Interviewer: What is the target?

Designer: A bacterial protein containing a DUF2493 domain. The site spans a helix, neighboring strands and loops, with hydrophobic side chains bordered by charged ones. Every structure and binding effect here is computed, not measured.

Interviewer: The target sequence is: MIIFFNGGLFLKILVSGSRYYKNYRKILSFLTRMKQKHSEVIVVEGGARGADTLARKACEKLNIKCKEYNANWEKYGRAAGPIRNQQMLDDNDDIEIVAIFHEELNKSKGTKDMLKRARKANKEIVKFN

The starting minibinder, our first parent, is: MDRFALSDEEIEALLQDQEAFRRFLRALKAEAKRLGGEEGERLERRRFRYRRFWRRSIQRDADELDQ

Folding the sequences together gives this model.
């Protein structure tokens, strides 16, 4: 016997991945599925090239609210990415899924940084090639 | 009666409606917080176990899209 509790839910998904990720169709398909299975979806992404930009474009096509967090490279230099990654998690403690899109995880420091932070925050992580 | 105890079969059945599954997980989290102590920690470990079923379900869907 399963006990259900009612209430409206947003599914908040953090999308991250390689700045060289090019498989738009996979990101679009994933977000389409999430929108089909959940009444409201919100995406958080980091404004970088690759996975982040493709996620934003997919959100525009699907009419999914997209919260973009750009790194301040001018102010923080090479620390800008990690600072932005942490900010996304700090501002959005209700993220339920971190979806990572890249072809070769071990070759992306930025993606590894996001993965490390998501694990520390006890987020569910789903990886796509 | 433990209203949050589910067999693996019941978990998979509930996952057919992922939004309902997420509501169930939120209720479990709230109860764990309300109880606290060892019982609360036991419910949190259960919540993490059930949440992994959800993650695997999402991954299966993604793998199907790759074919």
């Amino acid at each position: 016997m399963i006990i259900f509790f009612n209430g409206g839910l947003f599914l908040k998904i953090l999308v991250s991945g390689s700045r060289y990720y090019k498989n738009y169709r996979k990101i679009l398909s994933f977000l389409t599925r999430m929108k089909q299975k959940h009444s409201e979806v919100i995406v958080v992404e980091g404004g970088a090239r690759g996975a982040d930009t493709l996620a934003r474009k997919a959100c525009e096509k699907l009419n999914i609210k997209c919260k973009e967090y750009n790194a301040n490279w001018e102010k923080y230099g090479r620390a800008a990415g990690p600072i932005r990654n942490q900010q996304m998690l700090d501002d959005n403690d209700d993220i339920e899924i971190v979806a990572i899109f890249h072809e070769e995880l071990n070759k992306s420091k930025g993606t590894k940084d996001m993965l490390k932070r998501a694990r520390k925050a006890n987020k569910e992580i789903v990886k796509f090639n | 009666m433990d209203r949050f105890a589910l067999s693996d079969e019941e978990i998979e059945a509930l996952l057919q409606d992922q939004e309902a599954f997420r509501r169930f997980l939120r209720a479990l989290k709230a109860e764990a917080k309300r109880l606290g102590g060892e019982e609360g920690e036991r419910l949190e470990r259960r919540r993490f176990r059930y949440r992994r079923f959800w993650r695997r379900s999402i991954q299966r869907d993604a793998d199907e899209l790759d074919q």

What does Phe24→Arg/Arg51→Tyr do?

Designer: Predicted binding is weaker. Arg51, on binder helix 3, salt-bridges to target Glu124 and hydrogen-bonds to the Asn122 backbone. Neutral tyrosine only rests against Glu124. That loss is the likely cause, though position 24, which makes no lasting contact, could affect the fold.

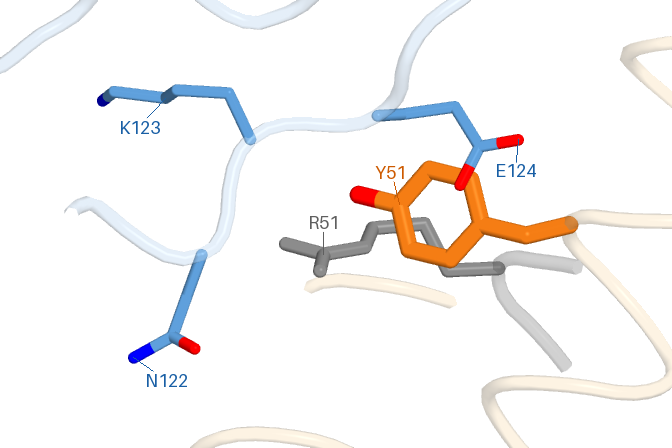
Arg51→Tyr by target Asn122 and Glu124, with the old side chain gray, the new orange and target residues blue. Dashes in these pictures mark polar contacts in a single prediction; the text counts only contacts that most of the models share.

Interviewer: And Arg22→Thr?

Designer: It is predicted to be deleterious. From binder helix 2, Arg22 lies against target Leu9 and Leu11, hydrogen-bonds to His38 and the Phe10 backbone, and pairs with Glu96. Short, uncharged threonine only grazes His38 and Glu96.

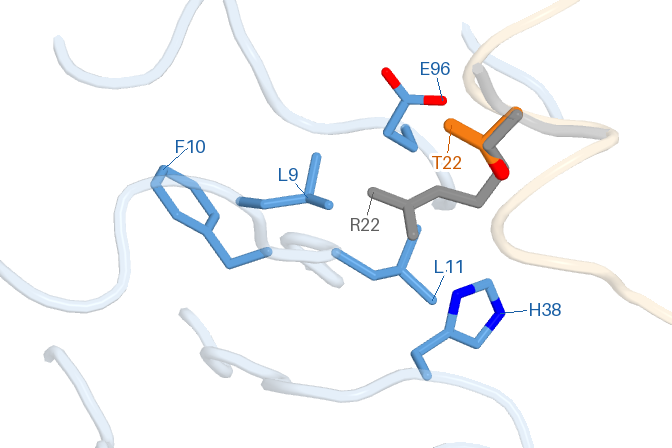
Arg22→Thr with target Phe10, His38 and Glu96.

Interviewer: What about Leu6→Ser/Glu10→Gln/Arg26→Lys?

Designer: It is predicted to be neutral, so the parent stays. Binder positions 6 and 10 lie outside the interface. On helix 2, lysine preserves arginine's contact with target Leu9 and salt bridge to Glu96, so either positive side chain seems to serve.

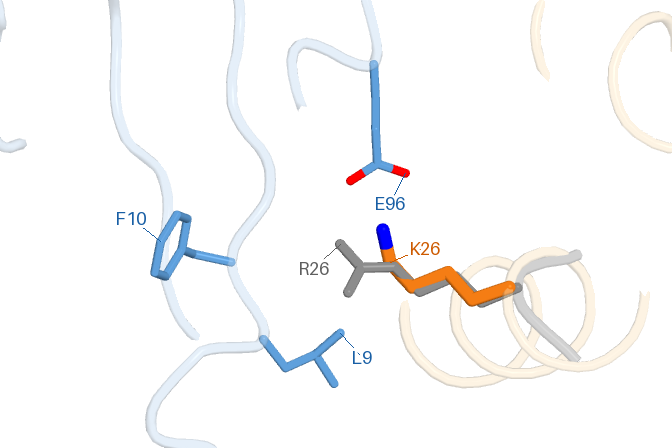
Arg26→Lys near target Leu9 and Glu96.

Interviewer: How does Glu10→Asp/Ile58→Phe/Gln59→Glu fare?

Designer: Computed binding drops sharply, with no reliable docked structure. On helix 3, the parent's Ile58 sits against target Met34, Ile97 and Val126, while Gln59 hydrogen-bonds to the Lys127 backbone. Phenylalanine may crowd that hydrophobic patch, but the edits can't be separated.

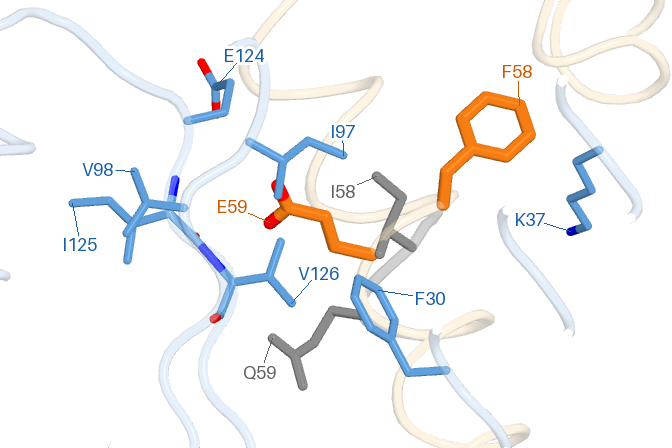
Ile58→Phe/Gln59→Glu laid onto the parent's pose, near target Ile97 and Val126.

Interviewer: Gln18→Pro/Trp54→Phe?

Designer: This mutant is expected to reduce affinity. Proline gives up helix 2's hydrogen bond from Gln18 to target His38 and may distort the helix. Phe54, on helix 3, keeps tryptophan's contacts with target Leu11 and Ile97, trading Glu96 for His38. Proline seems the likelier culprit.

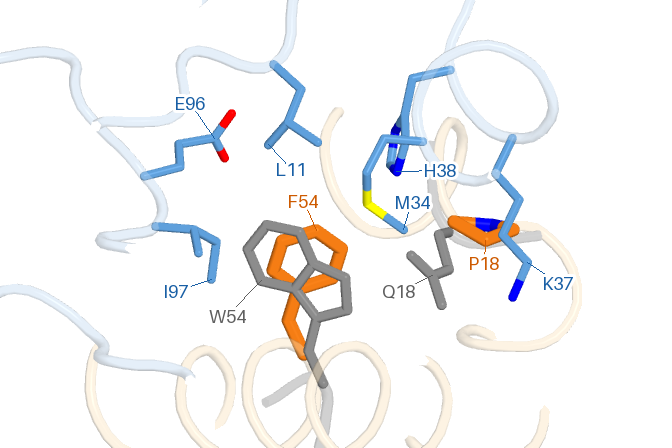
Gln18→Pro/Trp54→Phe with target Leu11, His38 and Ile97.

Interviewer: What happens with Asp66→Ala?

Designer: Predicted binding is stronger, and this becomes the parent. Asp66, in the binder's tail, paired with target Lys26. Alanine still touches that lysine, and its backbone hydrogen-bonds to target Arg25 and Ser29. Binder Asp63 takes over the salt bridge, so the tail may settle closer at little cost.

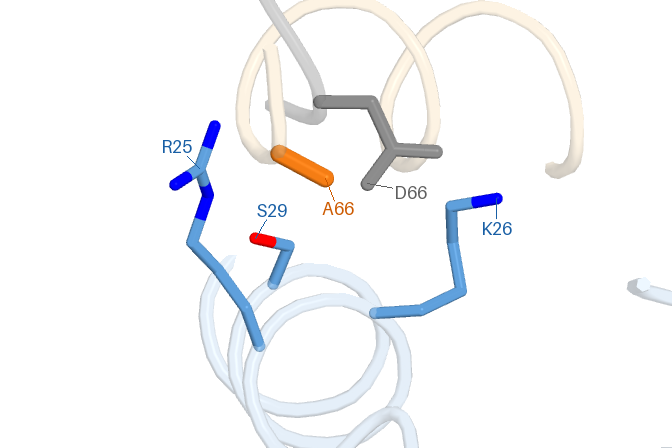
Asp66→Ala by target Arg25, Lys26 and Ser29, with the old binder laid onto the new pose.

Interviewer: And Glu19→Tyr/Gln59→Tyr?

Designer: Predicted binding is much weaker, and the placement becomes uncertain. Glu19, on helix 2, hydrogen-bonds to both side chain and backbone of target Ser39, while Gln59 bonds to the Lys127 backbone. Bulky rings probably can't reproduce those polar links.

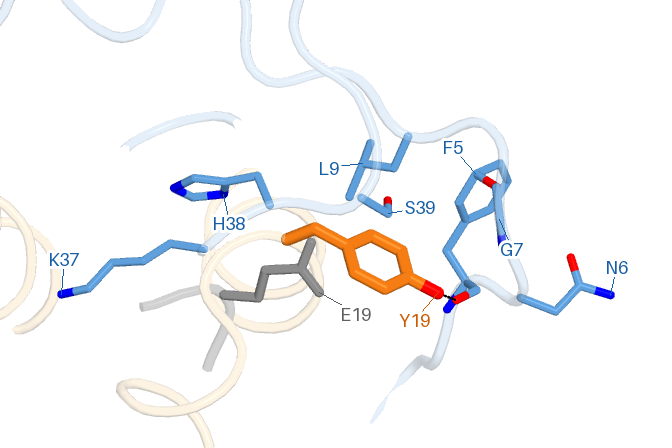
Glu19→Tyr near target His38 and Ser39.

Interviewer: What about Glu19→Ser/Arg22→Trp/Asp63→Thr?

Designer: It is predicted to be strongly deleterious, leaving no trustworthy complex. It removes the side chains that engage target Ser39, Glu96 and Lys26. Tryptophan has size but lacks arginine's charge, though any of these losses could matter.

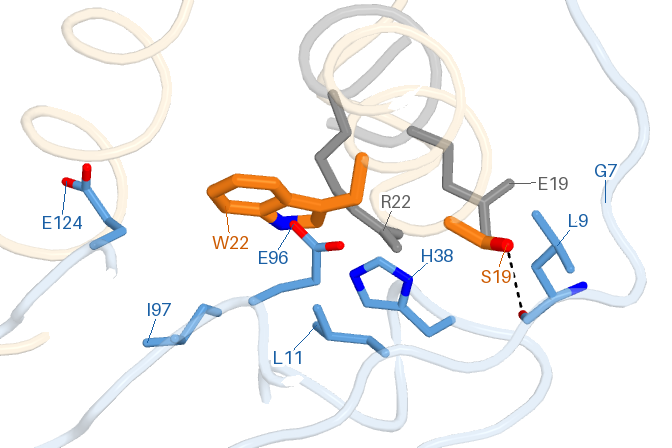
Glu19→Ser/Arg22→Trp near target Leu11, His38 and Glu96.

Interviewer: Glu19→Ala/Gln59→Asp?

Designer: Computed binding goes far down, with no settled orientation. Alanine's side chain can't hydrogen-bond to target Ser39, and aspartate lacks glutamine's reach and donor group for the Lys127 backbone. Small replacements fail here as large ones did, which suggests the lost bonds matter.

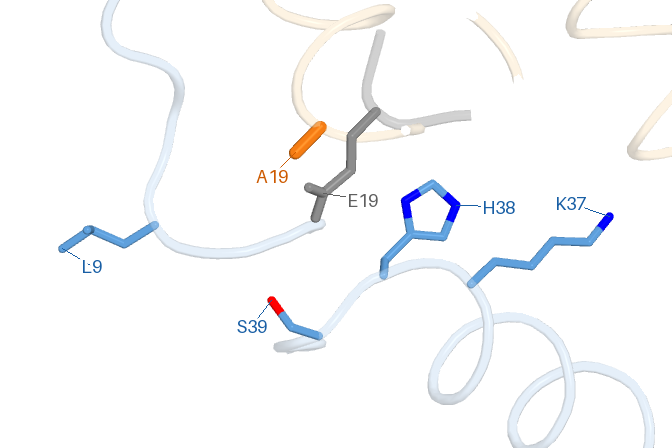
Glu19→Ala beside target His38 and Ser39.

Interviewer: How about Arg22→Ser/Gln67→His?

Designer: It is predicted to destabilize the complex severely, and the docking is unreliable. Serine, like threonine, is probably too short for Arg22's network. The binder's terminal Gln67 bonds to target Arg25 through its backbone, which histidine also has, so I suspect position 22 more.

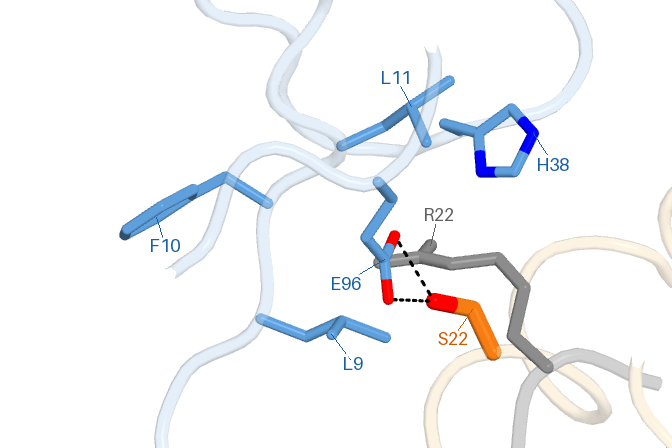
Arg22→Ser with target Phe10, His38 and Glu96.

Interviewer: And Trp54→Phe/Arg55→Ala/Ile58→Val?

Designer: Predicted binding is much stronger, making this the new parent. All three edits shrink helix 3 side chains. Trp54 touched only target Ile97 in the outgoing parent, whereas phenylalanine also reaches Leu11 and His38. Val58 retains isoleucine's contacts with target Phe30, Met34, Ile97 and Val126. Ala55 still touches target Glu124 but loses the salt bridge. A slimmer face may seat better, though no edit alone can be credited.

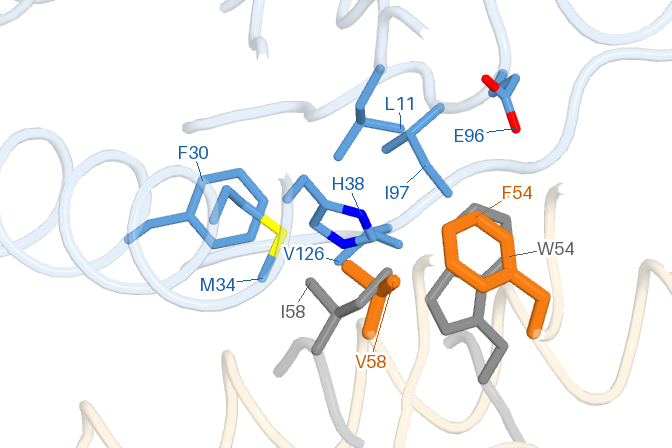
Trp54→Phe/Ile58→Val among target Leu11, Phe30, Met34 and Ile97.

Interviewer: What does Glu19→Thr/Ala62→Arg do?

Designer: It is expected to reduce affinity greatly, with no dependable binding mode. Threonine may fall short of target Ser39. On helix 3, Ala62 sits against target Phe128, where a long, charged arginine may not fit.

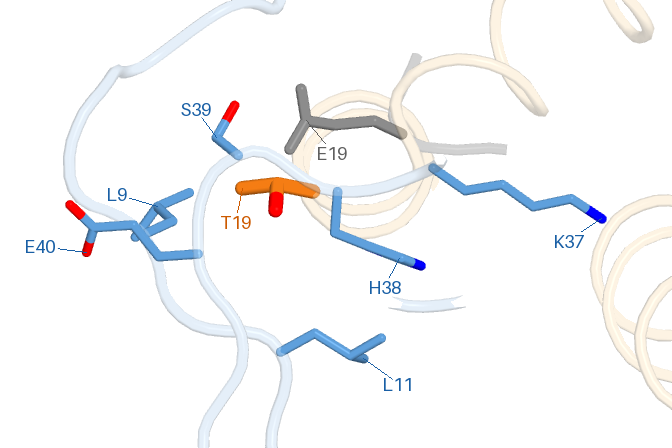
Glu19→Thr near target Leu9, His38 and Ser39.

Interviewer: Glu19→Arg/Ala55→Leu/Leu65→Asn?

Designer: Computed binding falls steeply, and the binder's position is unresolved. Arginine reverses the charge facing target Ser39, and leucine adds bulk by Glu124. Late in helix 3, polar asparagine replaces a leucine resting on target Ser29 and Phe30. Each could contribute.

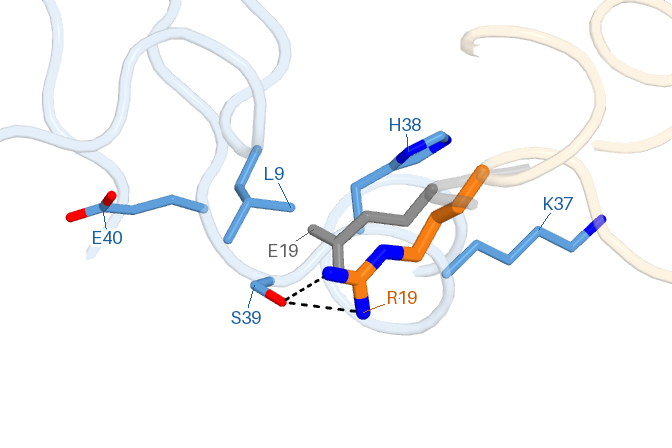
Glu19→Arg near target Lys37, His38 and Ser39.

Interviewer: And Arg23→Ala?

Designer: Predicted binding is essentially unchanged, and the parent stays. This helix 2 arginine leans on target Leu9, while alanine makes no lasting contact. Touching the target evidently doesn't make a residue essential.

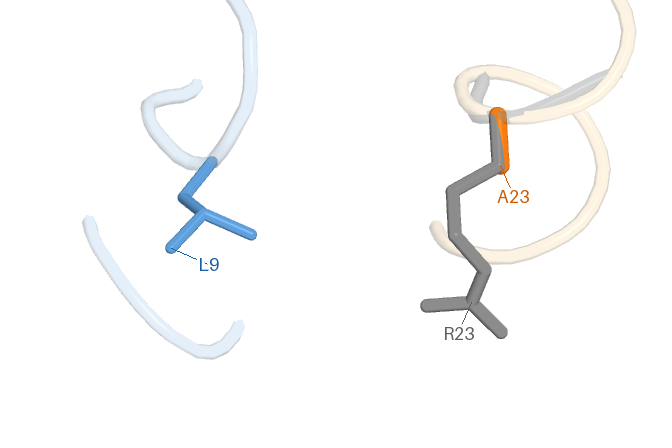
Arg23→Ala beside target Leu9.

Interviewer: What about Arg22→Phe/Val58→Tyr?

Designer: It is predicted to be highly deleterious, without a credible docked arrangement. Phenylalanine can't pair with target Glu96 or supply arginine's hydrogen bonds. Tyrosine may overfill valine's hydrophobic seat, as suspected for Phe58.

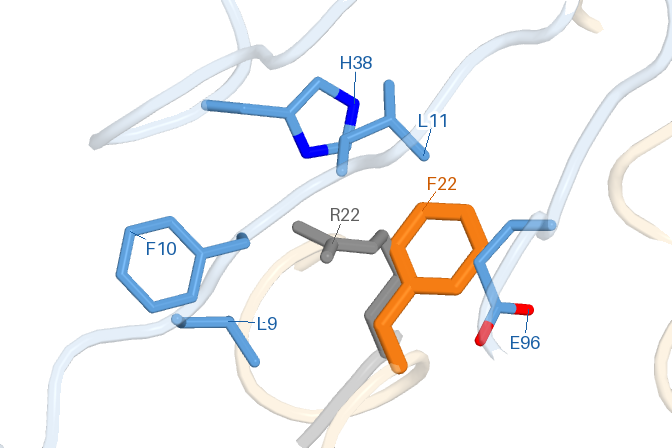
Arg22→Phe with target Leu11, His38 and Glu96.

Interviewer: Leu14→Arg/Ala62→Gly?

Designer: Computed binding goes up, and both edits carry forward. Position 14, on helix 1, has no steady target contact either way. Gly62 loses alanine's contact with target Phe128 but gains a backbone hydrogen bond to Lys26, and binder Asp61 now rests against target Lys37. Removing the methyl may allow a closer approach, but an indirect effect of Arg14 remains possible.

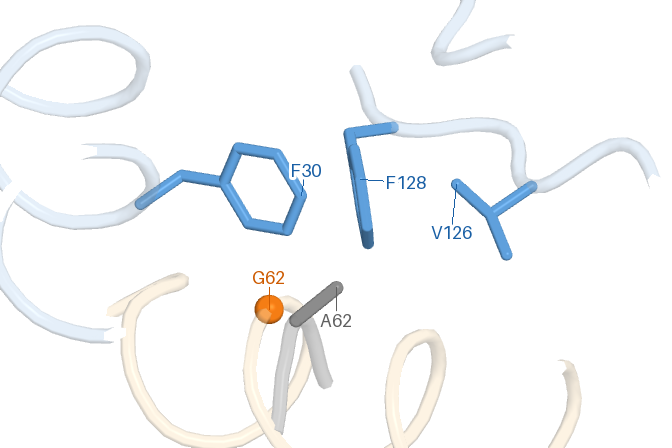
Ala62→Gly near target Phe30, Val126 and Phe128.

Interviewer: How does Gln18→Arg/Arg26→Gly/Ala66→Ser fare?

Designer: Predicted binding is weaker. Arg18 loses the hydrogen bond to target His38 and puts positive charge beside Lys37. Gly26 forfeits the salt bridge to target Glu96 and bonds to the Gly8 and Phe10 backbones. Position 66 now only brushes target Lys26 with either residue, so the helix 2 edits probably matter more.

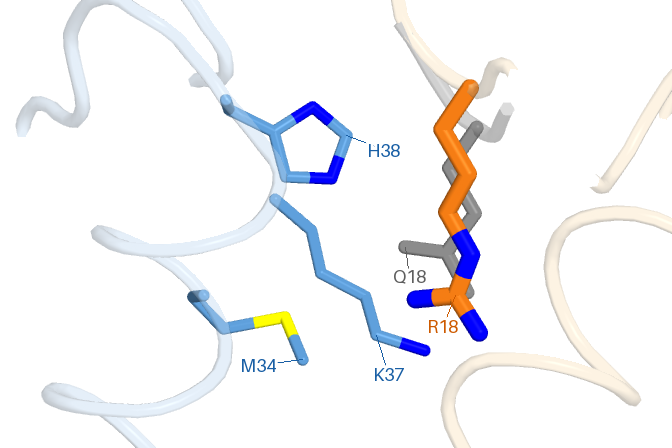
Gln18→Arg by target Met34, Lys37 and His38.

Interviewer: And Glu19→Arg/Arg22→Glu/Glu64→Asp?

Designer: Predicted binding is far weaker, with no convincing complex. The swap preserves net charge but would aim an acid at target Glu96 and disturb the Ser39 bonds. On helix 3, the shorter Asp64 may also miss glutamate's partner, target Arg33.

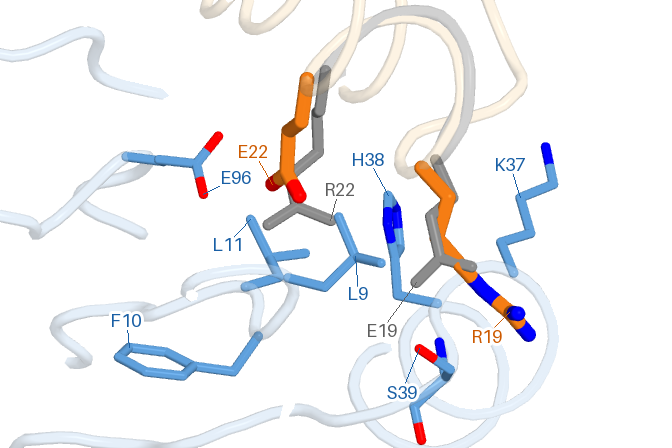
Glu19→Arg/Arg22→Glu laid onto the parent's pose, near target Ser39 and Glu96.

Interviewer: Which design comes out best?

Designer: The one carrying Leu14→Arg/Trp54→Phe/Arg55→Ala/Ile58→Val/Ala62→Gly/Asp66→Ala. Its interface is modelled confidently, and its predicted binding is much stronger than the starting design's.

Its sequence is: MDRFALSDEEIEARLQDQEAFRRFLRALKAEAKRLGGEEGERLERRRFRYRRFFARSVQRDGDELAQ

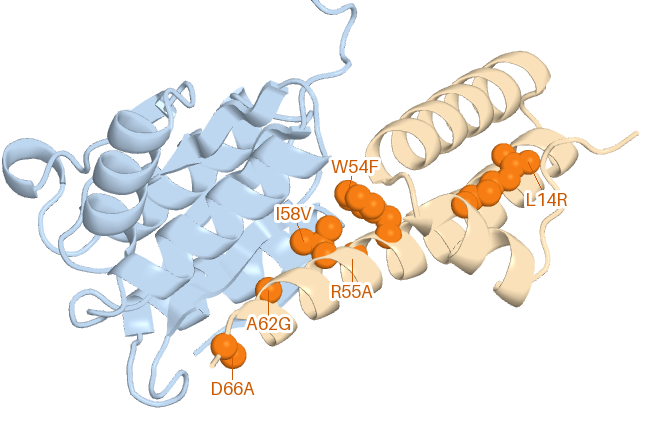
The final complex, with the target pale blue, the binder pale orange and side chains that differ from the start as orange spheres.

Interviewer: What does this target want from a binder?

Designer: On helix 2, the predictions favor Arg22 for target Phe10, His38 and Glu96, a positive residue at 26 for Glu96, Gln18 for His38 and Glu19 for Ser39. Only Arg22's importance is shown by a lone edit, while Arg23 appears dispensable.

On helix 3, they favor compact hydrophobic packing, with Phe54 and Val58 against the target's patch around Ile97, and Leu65 by Phe30. Arg51 and Gln59 supply polar links to target Glu124 and Lys127, while Asp61 and Glu64 complement Lys37 and Arg33. Small residues suit binder positions 55, 62 and 66.

They disfavor replacing Glu19 or Arg22, aromatic rings at 58, a bulky residue at 62, and like charges facing target Lys37 or Glu96, though most of that evidence comes from combined edits.